The target is an ABC transporter from Bacillaceae.

Target sequence: MEVYEEWQDKLDKDEWYFSNSFESITKEMTSEEAFNYIPNVIEILFRLDDDYLVWETLYFLIELYGIADTTQIHPSLESNWSVLTTHIKKFNDSYATPFKELKNHLRIRK

Starting binder: SSERLARLALEAFRERKEEIESLPLPPMSEEERRARYMIGREIYRNFSRRYPMSEEQAELFKEMLSFVVRAYMAGIRPSRESVIAAIEAIAQ

Co-folded model of the target and the binder:
């Protein structure tokens, strides 16, 4: 995915690089398209090994849910929830704020 | 008009931004920069969810957030009236 190519250099030049990139991706999405995009973001999250990238990408996932305008847990997210939670816990807890927000939005207690 | 006031407030912040950027600040670690970006991103997200903004308004707000964070690092506090006026213009 081109957003993550040379991301450090891009971020060093523009602190809003990820915000602008994700807004561009979602600009014309319908609620259905945003919901159907969720599995792609889950796959990206599993490939990330940097605290900041995980943090940014979790907020991207929350943005998709905002556009989808639903509290329905996507089947891909539900089936991967345990493994995703374990993956997120590898990273510094200071980066976990969006994951807690996602759990609250979806009313997940585990 | 509200757009004119927002532009004047931004111009005032831009003038202070150049002053702040010329200050001899100690280098920031990568971790410190990330923390700063995270703060700005979260403020922006919380505001934009409550107050829908056009693309132009969003860019103006981001520029102001970048300025405020940098001013605080330099020990310079923007006037409350200027910040409030700009926020109110963007929110309308």
């Amino acid at each position: 995915m081109e957003v993550y190519e040379e991301w450090q250099d891009k971020l060093d030049k523009d602190e809003w690089y990820f915000s602008n990139s994700f807004e561009s991706i979602t600009k014309e999405m319908t609620s259905e398209e945003a919901f159907n995009y969720i599995p792609n973001v889950i796959e990206i999250l599993f490939r990330l090994d940097d605290d900041y990238l995980v943090w940014e990408t979790l907020y991207f996932l929350i943005e998709l849910y905002g556009i989808a305008d639903t509290t329905q847990i996507h089947p891909s997210l539900e089936s991967n929830w345990s493994v995703l939670t374990t993956h997120i816990k590898k990273f510094n807890d200071s980066y976990a704020t969006p994951f807690k927000e996602l759990k609250n939005h979806l009313r997940i207690r585990k | 008009s509200s757009e004119r006031l927002a532009r004047l407030a931004l111009e005032a912040f831009r003038e202070r931004k150049e002053e702040i950027e010329s200050l001899p600040l100690p280098p920031m670690s990568e971790e410190e920069r990330r923390a700063r970006y995270m703060i700005g991103r979260e403020i922006y997200r919380n505001f934009s969810r409550r107050y829908p903004m056009s693309e132009e308004q969003a860019e103006l707000f981001k520029e102001m957030l970048s300025f405020v964070v940098r001013a605080y690092m330099a020990g310079i506090r923007p006037s409350r009236e200027s910040v409030i006026a700009a926020i109110e213009a963007i929110a309308q």

All structures and binding outcomes here are computed predictions, not measurements.

## Candidate 1

A58K/V69M/R77P changes three binder residues that make no steady target contact. Under these substitutions, predicted affinity goes up. Lys58 only grazes target Glu23 and the other two still lack steady contacts, so the gain has no clear structural explanation. This candidate becomes the template.

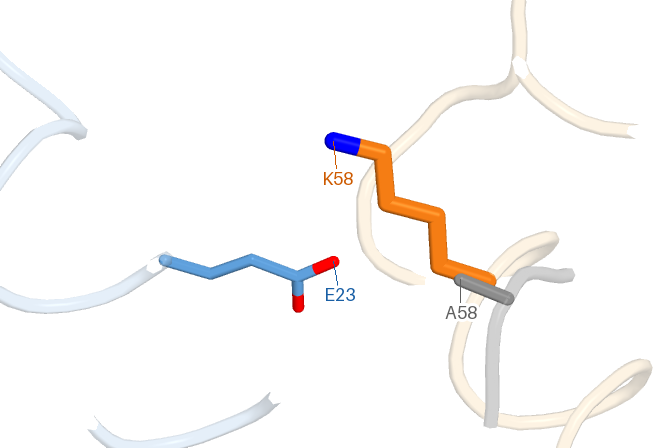
A58K beside target Glu23, with the old side chain gray, the new one orange and the target blue. These views use one predicted model apiece and draw its polar contacts as dashes; the text goes by what most predictions agree on, which may be fewer bonds.

## Candidate 2

M38Q/R49P/K62R replaces Met38, which rests against target Tyr52, Trp55 and Tyr95; Arg49, paired with target Glu101; and Lys62, which engages target Trp16, Ser19, Asn20 and Glu23. This form is predicted to perform far worse than the template. Gln38 and Arg62 keep most contacts, but Pro49 loses the salt bridge and may distort its helix.

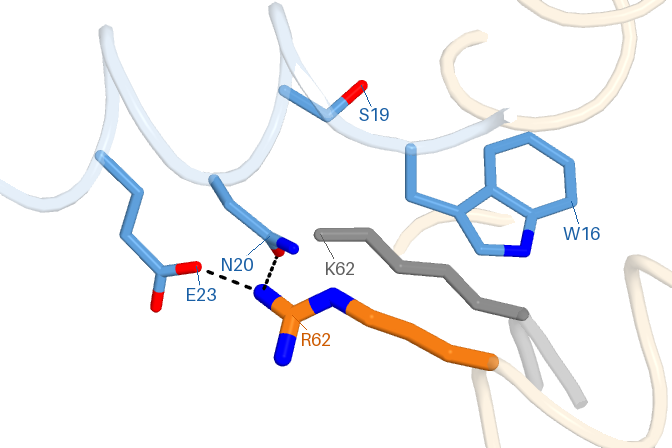
K62R among target Trp16, Ser19, Asn20 and Glu23.

## Candidate 3

R45W/K58Y/K62L alters Arg45, which contacts target Tyr59 and Glu101, and both lysines near target Glu23. Per the model, it probably lowers affinity sharply. Trp45 still meets target Tyr59 and Leu62 target Trp16, but their salt bridges disappear, suggesting that packing cannot replace charge pairing here.

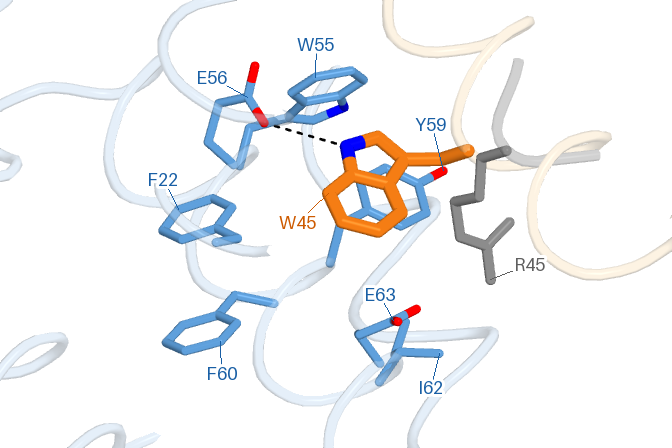
R45W near target Trp55, Tyr59 and Glu63.

## Candidate 4

Y37L/M38Y/L65A changes Tyr37, lying against target Leu11, Glu15 and Tyr52; Met38, on the target's aromatic patch; and Leu65, on target Trp16. When it is modeled, the complex is greatly destabilized. Although Tyr38 adds hydrogen bonds to target Asp51 and Ser94, binder Arg34 and Glu42 lose packing. The smaller Leu37 and Ala65 may also bury less surface.

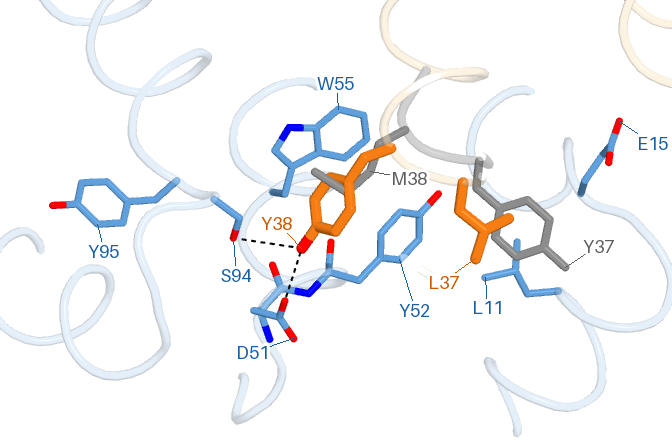
M38Y and Y37L near target Leu11, Asp51, Tyr52 and Trp55.

## Candidate 5

M38D/K62E/L65M replaces the methionine on the target's aromatic patch and two residues touching target Trp16. In this model, the binder appears far worse at binding. It cannot be placed reliably, plausibly because the new carboxylates are repelled near target Asp51 and Glu23.

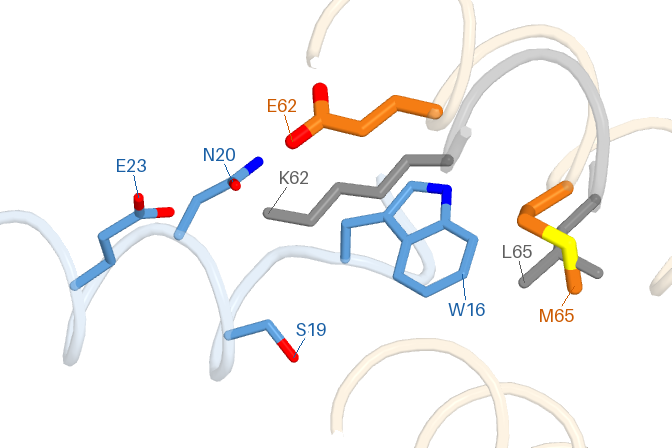
K62E and L65M near target Trp16 and Glu23.

## Candidate 6

Y37R/M38I/S66A alters two residues against target Tyr52, along with Ser66, which hydrogen-bonds to target Glu15 and Trp16. Under these substitutions, predicted affinity goes down steeply. Arg37 gains a salt bridge to target Asp12 and Ile38 keeps its aromatic neighbors. Ala66 lacks the bonding hydroxyl, a possible cause that is not tested alone.

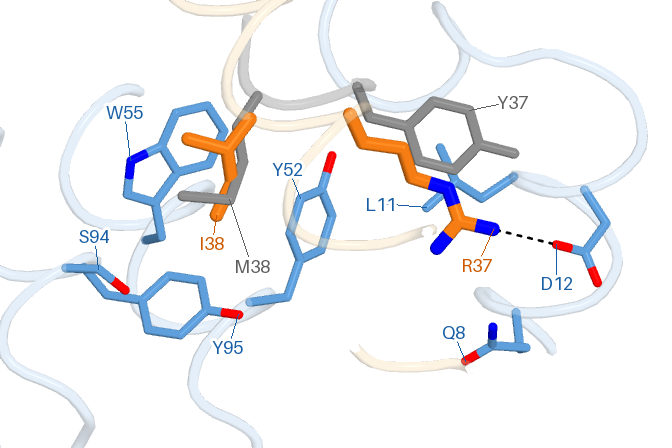
Y37R and M38I near target Asp12, Tyr52 and Trp55.

## Candidate 7

Y37N/Y44G/R45K changes Tyr37, on target Leu11 and Tyr52; Tyr44, on target Trp16 and Glu23; and Arg45, paired with target Glu101. This form is predicted to perform much worse than the template. No dependable binding arrangement emerges. Removing both rings probably costs packing, and glycine may loosen the helix.

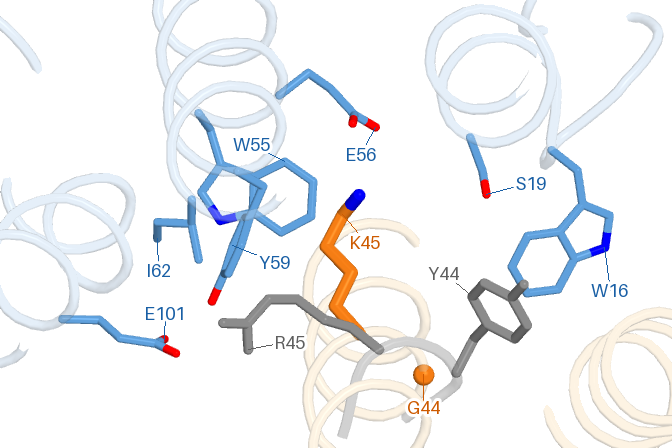
R45K and Y44G near target Trp16, Tyr59 and Glu101.

## Candidate 8

R45K/R49E/K58I replaces both arginines paired with target Glu101 and the lysine grazing target Glu23. Per the model, it probably leaves affinity about the same. Lys45 preserves the contacts with target Tyr59 and Glu101. Glu49 brings a like charge near the latter, perhaps offset by a new salt bridge from binder Glu55 to target Lys27. The template is retained.

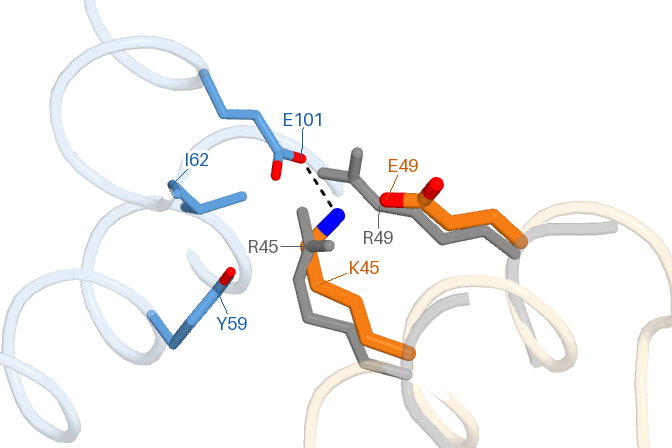
R45K and R49E near target Tyr59, Ile62 and Glu101.

## Candidate 9

M38E/E42Y/R45V alters three residues along target Trp55 and Tyr59, including Glu42, which touches both rings and hydrogen-bonds to the tyrosine. When it is modeled, the complex is strongly destabilized. The binder's placement becomes uncertain. An acid near target Asp51 and the loss of a cation facing target Glu101 may both contribute.

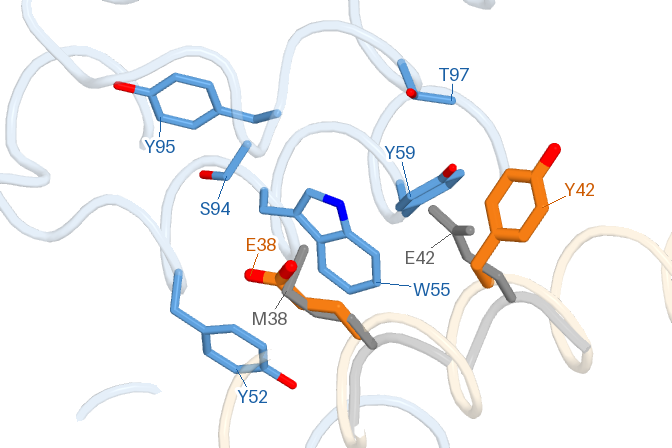
M38E and E42Y near target Tyr52, Trp55 and Tyr59.

## Candidate 10

R33K/M38R/A74L changes Arg33, which brushes target Asp12; Met38, on the target's aromatic patch; and Ala74, which has no lasting target contact. In this model, the binder appears better at binding. Arg38 still lies against target Tyr52 and Trp55, and both it and binder Arg34 gain salt bridges to target Asp51. Lys33 and Leu74 add no contacts, so this pairing is a likely explanation, though not isolated. This candidate becomes the template.

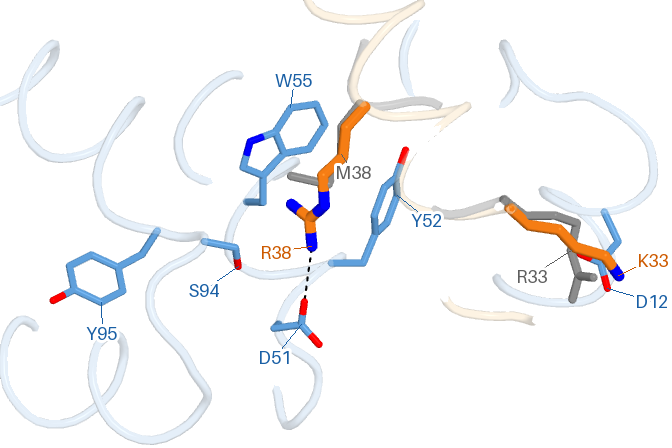
M38R and R33K near target Asp12, Asp51, Tyr52 and Trp55.

## Candidate 11

R41K/K62I/L65K replaces Arg41, which lies against target Trp16, Ser19 and Trp55 and pairs with target Glu56, plus two other neighbors of that Trp16. Under these substitutions, predicted affinity drops greatly. No reliable complex forms in the model. Lysine may fit position 41 less well than a flat guanidinium group, and Ile62 cannot pair with target Glu23.

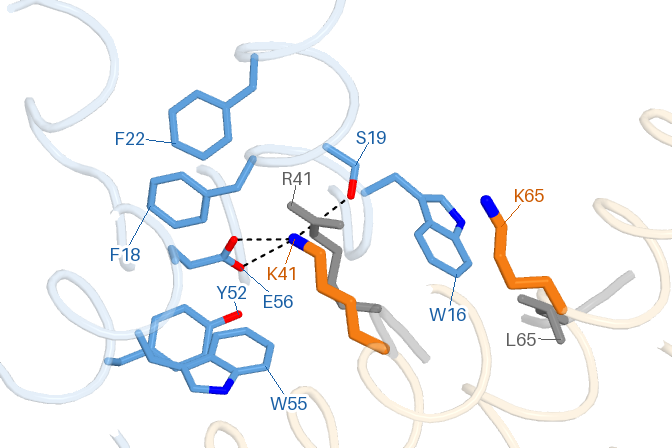
R41K and L65K near target Trp16, Trp55 and Glu56.

## Candidate 12

K33R/R41M/R45Y changes the lysine brushing target Asp12 and the arginines paired with target Glu56 and Glu101. This form is expected to perform far worse than the template. Arg33 pairs with target Asp12 and Tyr45 hydrogen-bonds to target Glu56, but these gains apparently cannot offset salt bridges lost at binder positions 38, 41 and 45.

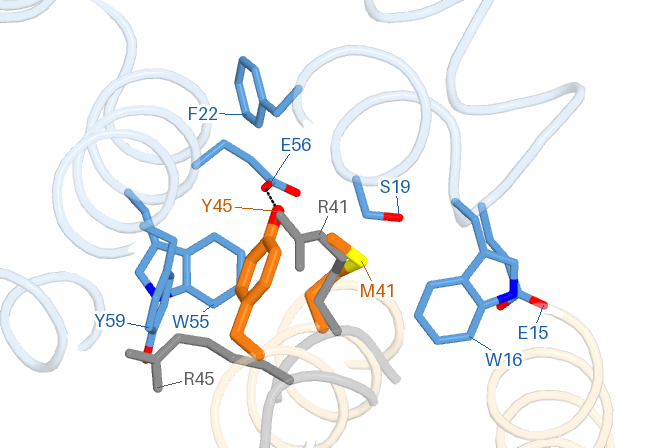
R41M and R45Y near target Trp55, Glu56 and Tyr59.

## Candidate 13

R38I/Y44R/K62S alters the arginine paired with target Asp51 and two residues engaging target Trp16 and Glu23. Per the model, it probably lowers affinity severely. The new contacts are uncertain, but neither Ile38 nor Ser62 can form a salt bridge, which may weaken two separate parts of the interface.

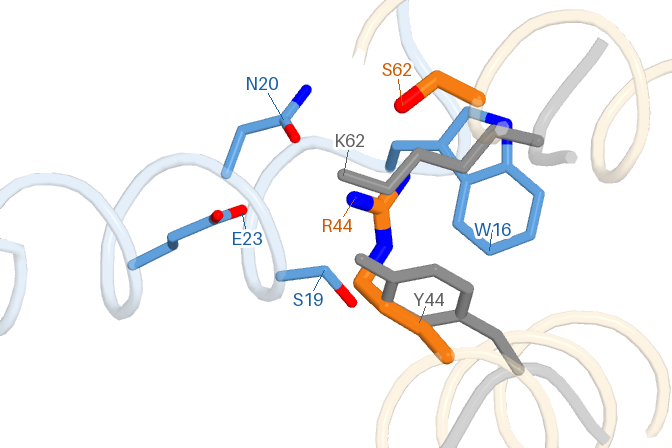
Y44R and K62S near target Trp16, Asn20 and Glu23.

## Candidate 14

R49G/E59F/K62T replaces Arg49, paired with target Glu101; Glu59, grazing target Asn20; and Lys62, bonded to target Asn20 and Glu23. When it is modeled, the complex is heavily destabilized. Of the new residues only Thr62 holds a contact, with target Trp16. The lost polar bonds, and perhaps glycine within a helix, could explain the decline.

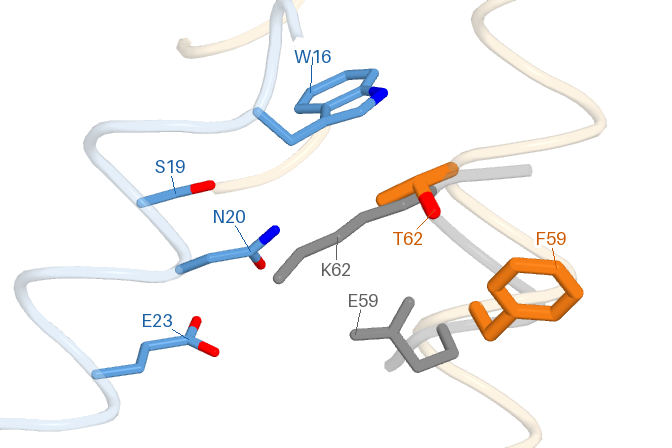
K62T and E59F near target Trp16, Asn20 and Glu23.

## Candidate 15

Y37R/R38L/L65F changes two residues on target Tyr52 and the leucine on target Trp16. In this model, the binder appears much worse at binding. Arg37 pairs with target Asp12 and Phe65 stays on the tryptophan, while Leu38 keeps aromatic packing but gives up target Asp51. That loss or the bulk of Phe65 may be responsible.

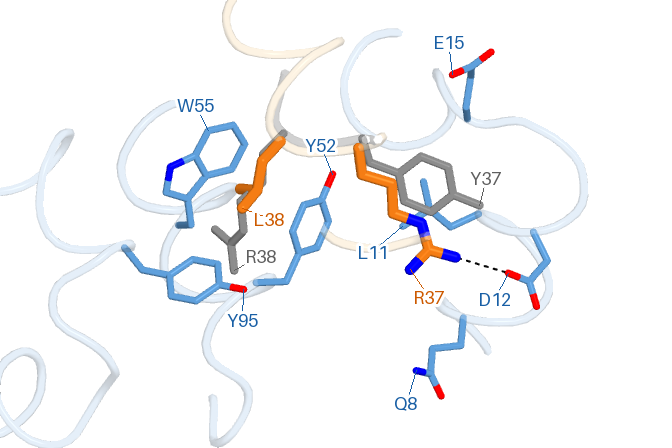
Y37R and R38L near target Asp12, Asp51 and Tyr52.

## Candidate 16

Y37R/E42L/E55D alters Tyr37, on target Leu11, Glu15 and Tyr52; Glu42, on target Trp55 and Tyr59; and Glu55, which has no steady partner. Under these substitutions, predicted affinity holds roughly steady. Leu42 keeps the packing without the hydrogen bond, while Arg37 and Asp55 pair with target Asp12 and Lys27, respectively. Gains may balance losses, and the template is retained.

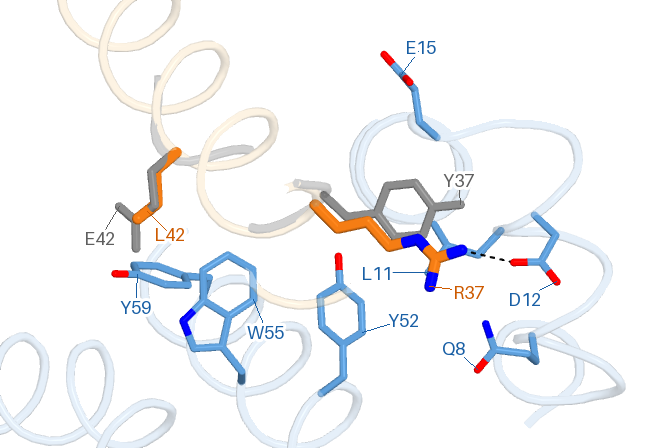
Y37R and E42L near target Asp12, Tyr52, Trp55 and Tyr59.

## Candidate 17

Y37V/R38Y/K62V replaces the tyrosine on target Leu11 and the cations paired with target Asp51 and Glu23. This form is predicted to perform far worse than the template. Its position on the target is unresolved, probably reflecting lost charge pairs and valine's poor fit to helices.

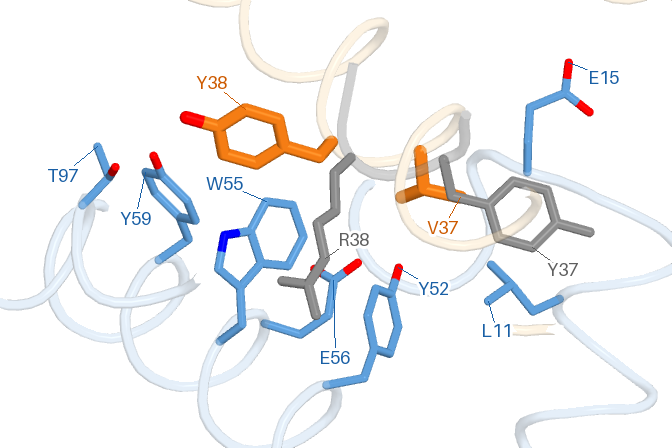
Y37V and R38Y near target Leu11, Tyr52 and Trp55.

## The best design and the target's preferences

Candidate 10 is the best overall. It carries R33K/M38R/A58K/V69M/A74L/R77P and is predicted to bind far better than the starting design, with a confidently modeled interface.

Final sequence: SSERLARLALEAFRERKEEIESLPLPPMSEEEKRARYRIGREIYRNFSRRYPMSEEQKELFKEMLSFVMRAYMLGIPPSRESVIAAIEAIAQ

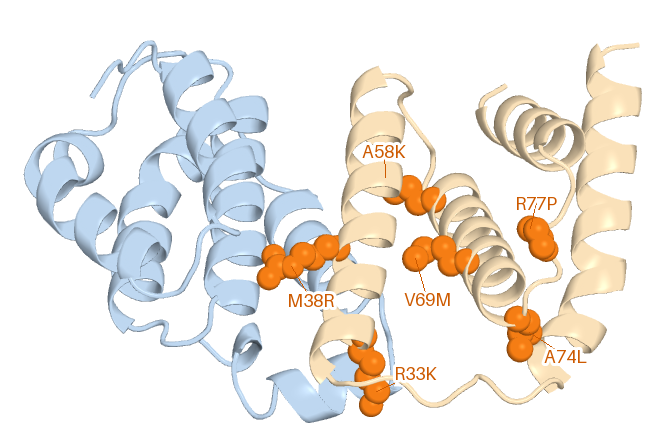
The final complex, with the target pale blue, the binder pale orange and side chains that differ from the start as orange spheres.

The predictions favor long, positively charged side chains that lie across the target's aromatic rings and reach nearby acids. On the binder's second helix, Arg34 and Arg38 meet target Tyr52 and the Asp50/Asp51 pair, Arg41 reaches target Glu56, and arginine or lysine at 45 reaches target Glu101. Binder Tyr44, Lys62, Leu65 and Ser66 surround target Trp16 with packing and hydrogen bonds, and Lys62 also pairs with target Glu23. Binder positions 37, 42 and 49 allow some variation, at least in certain combinations.

The predictions disfavor acids at binder positions 38 and 62, uncharged residues at 41 and 45, and proline or glycine in the contacting helix. Every candidate that replaces Arg41, Tyr44, Lys62, Leu65 or Ser66 fares far worse, although each carries other substitutions, so the importance of any one residue remains an inference.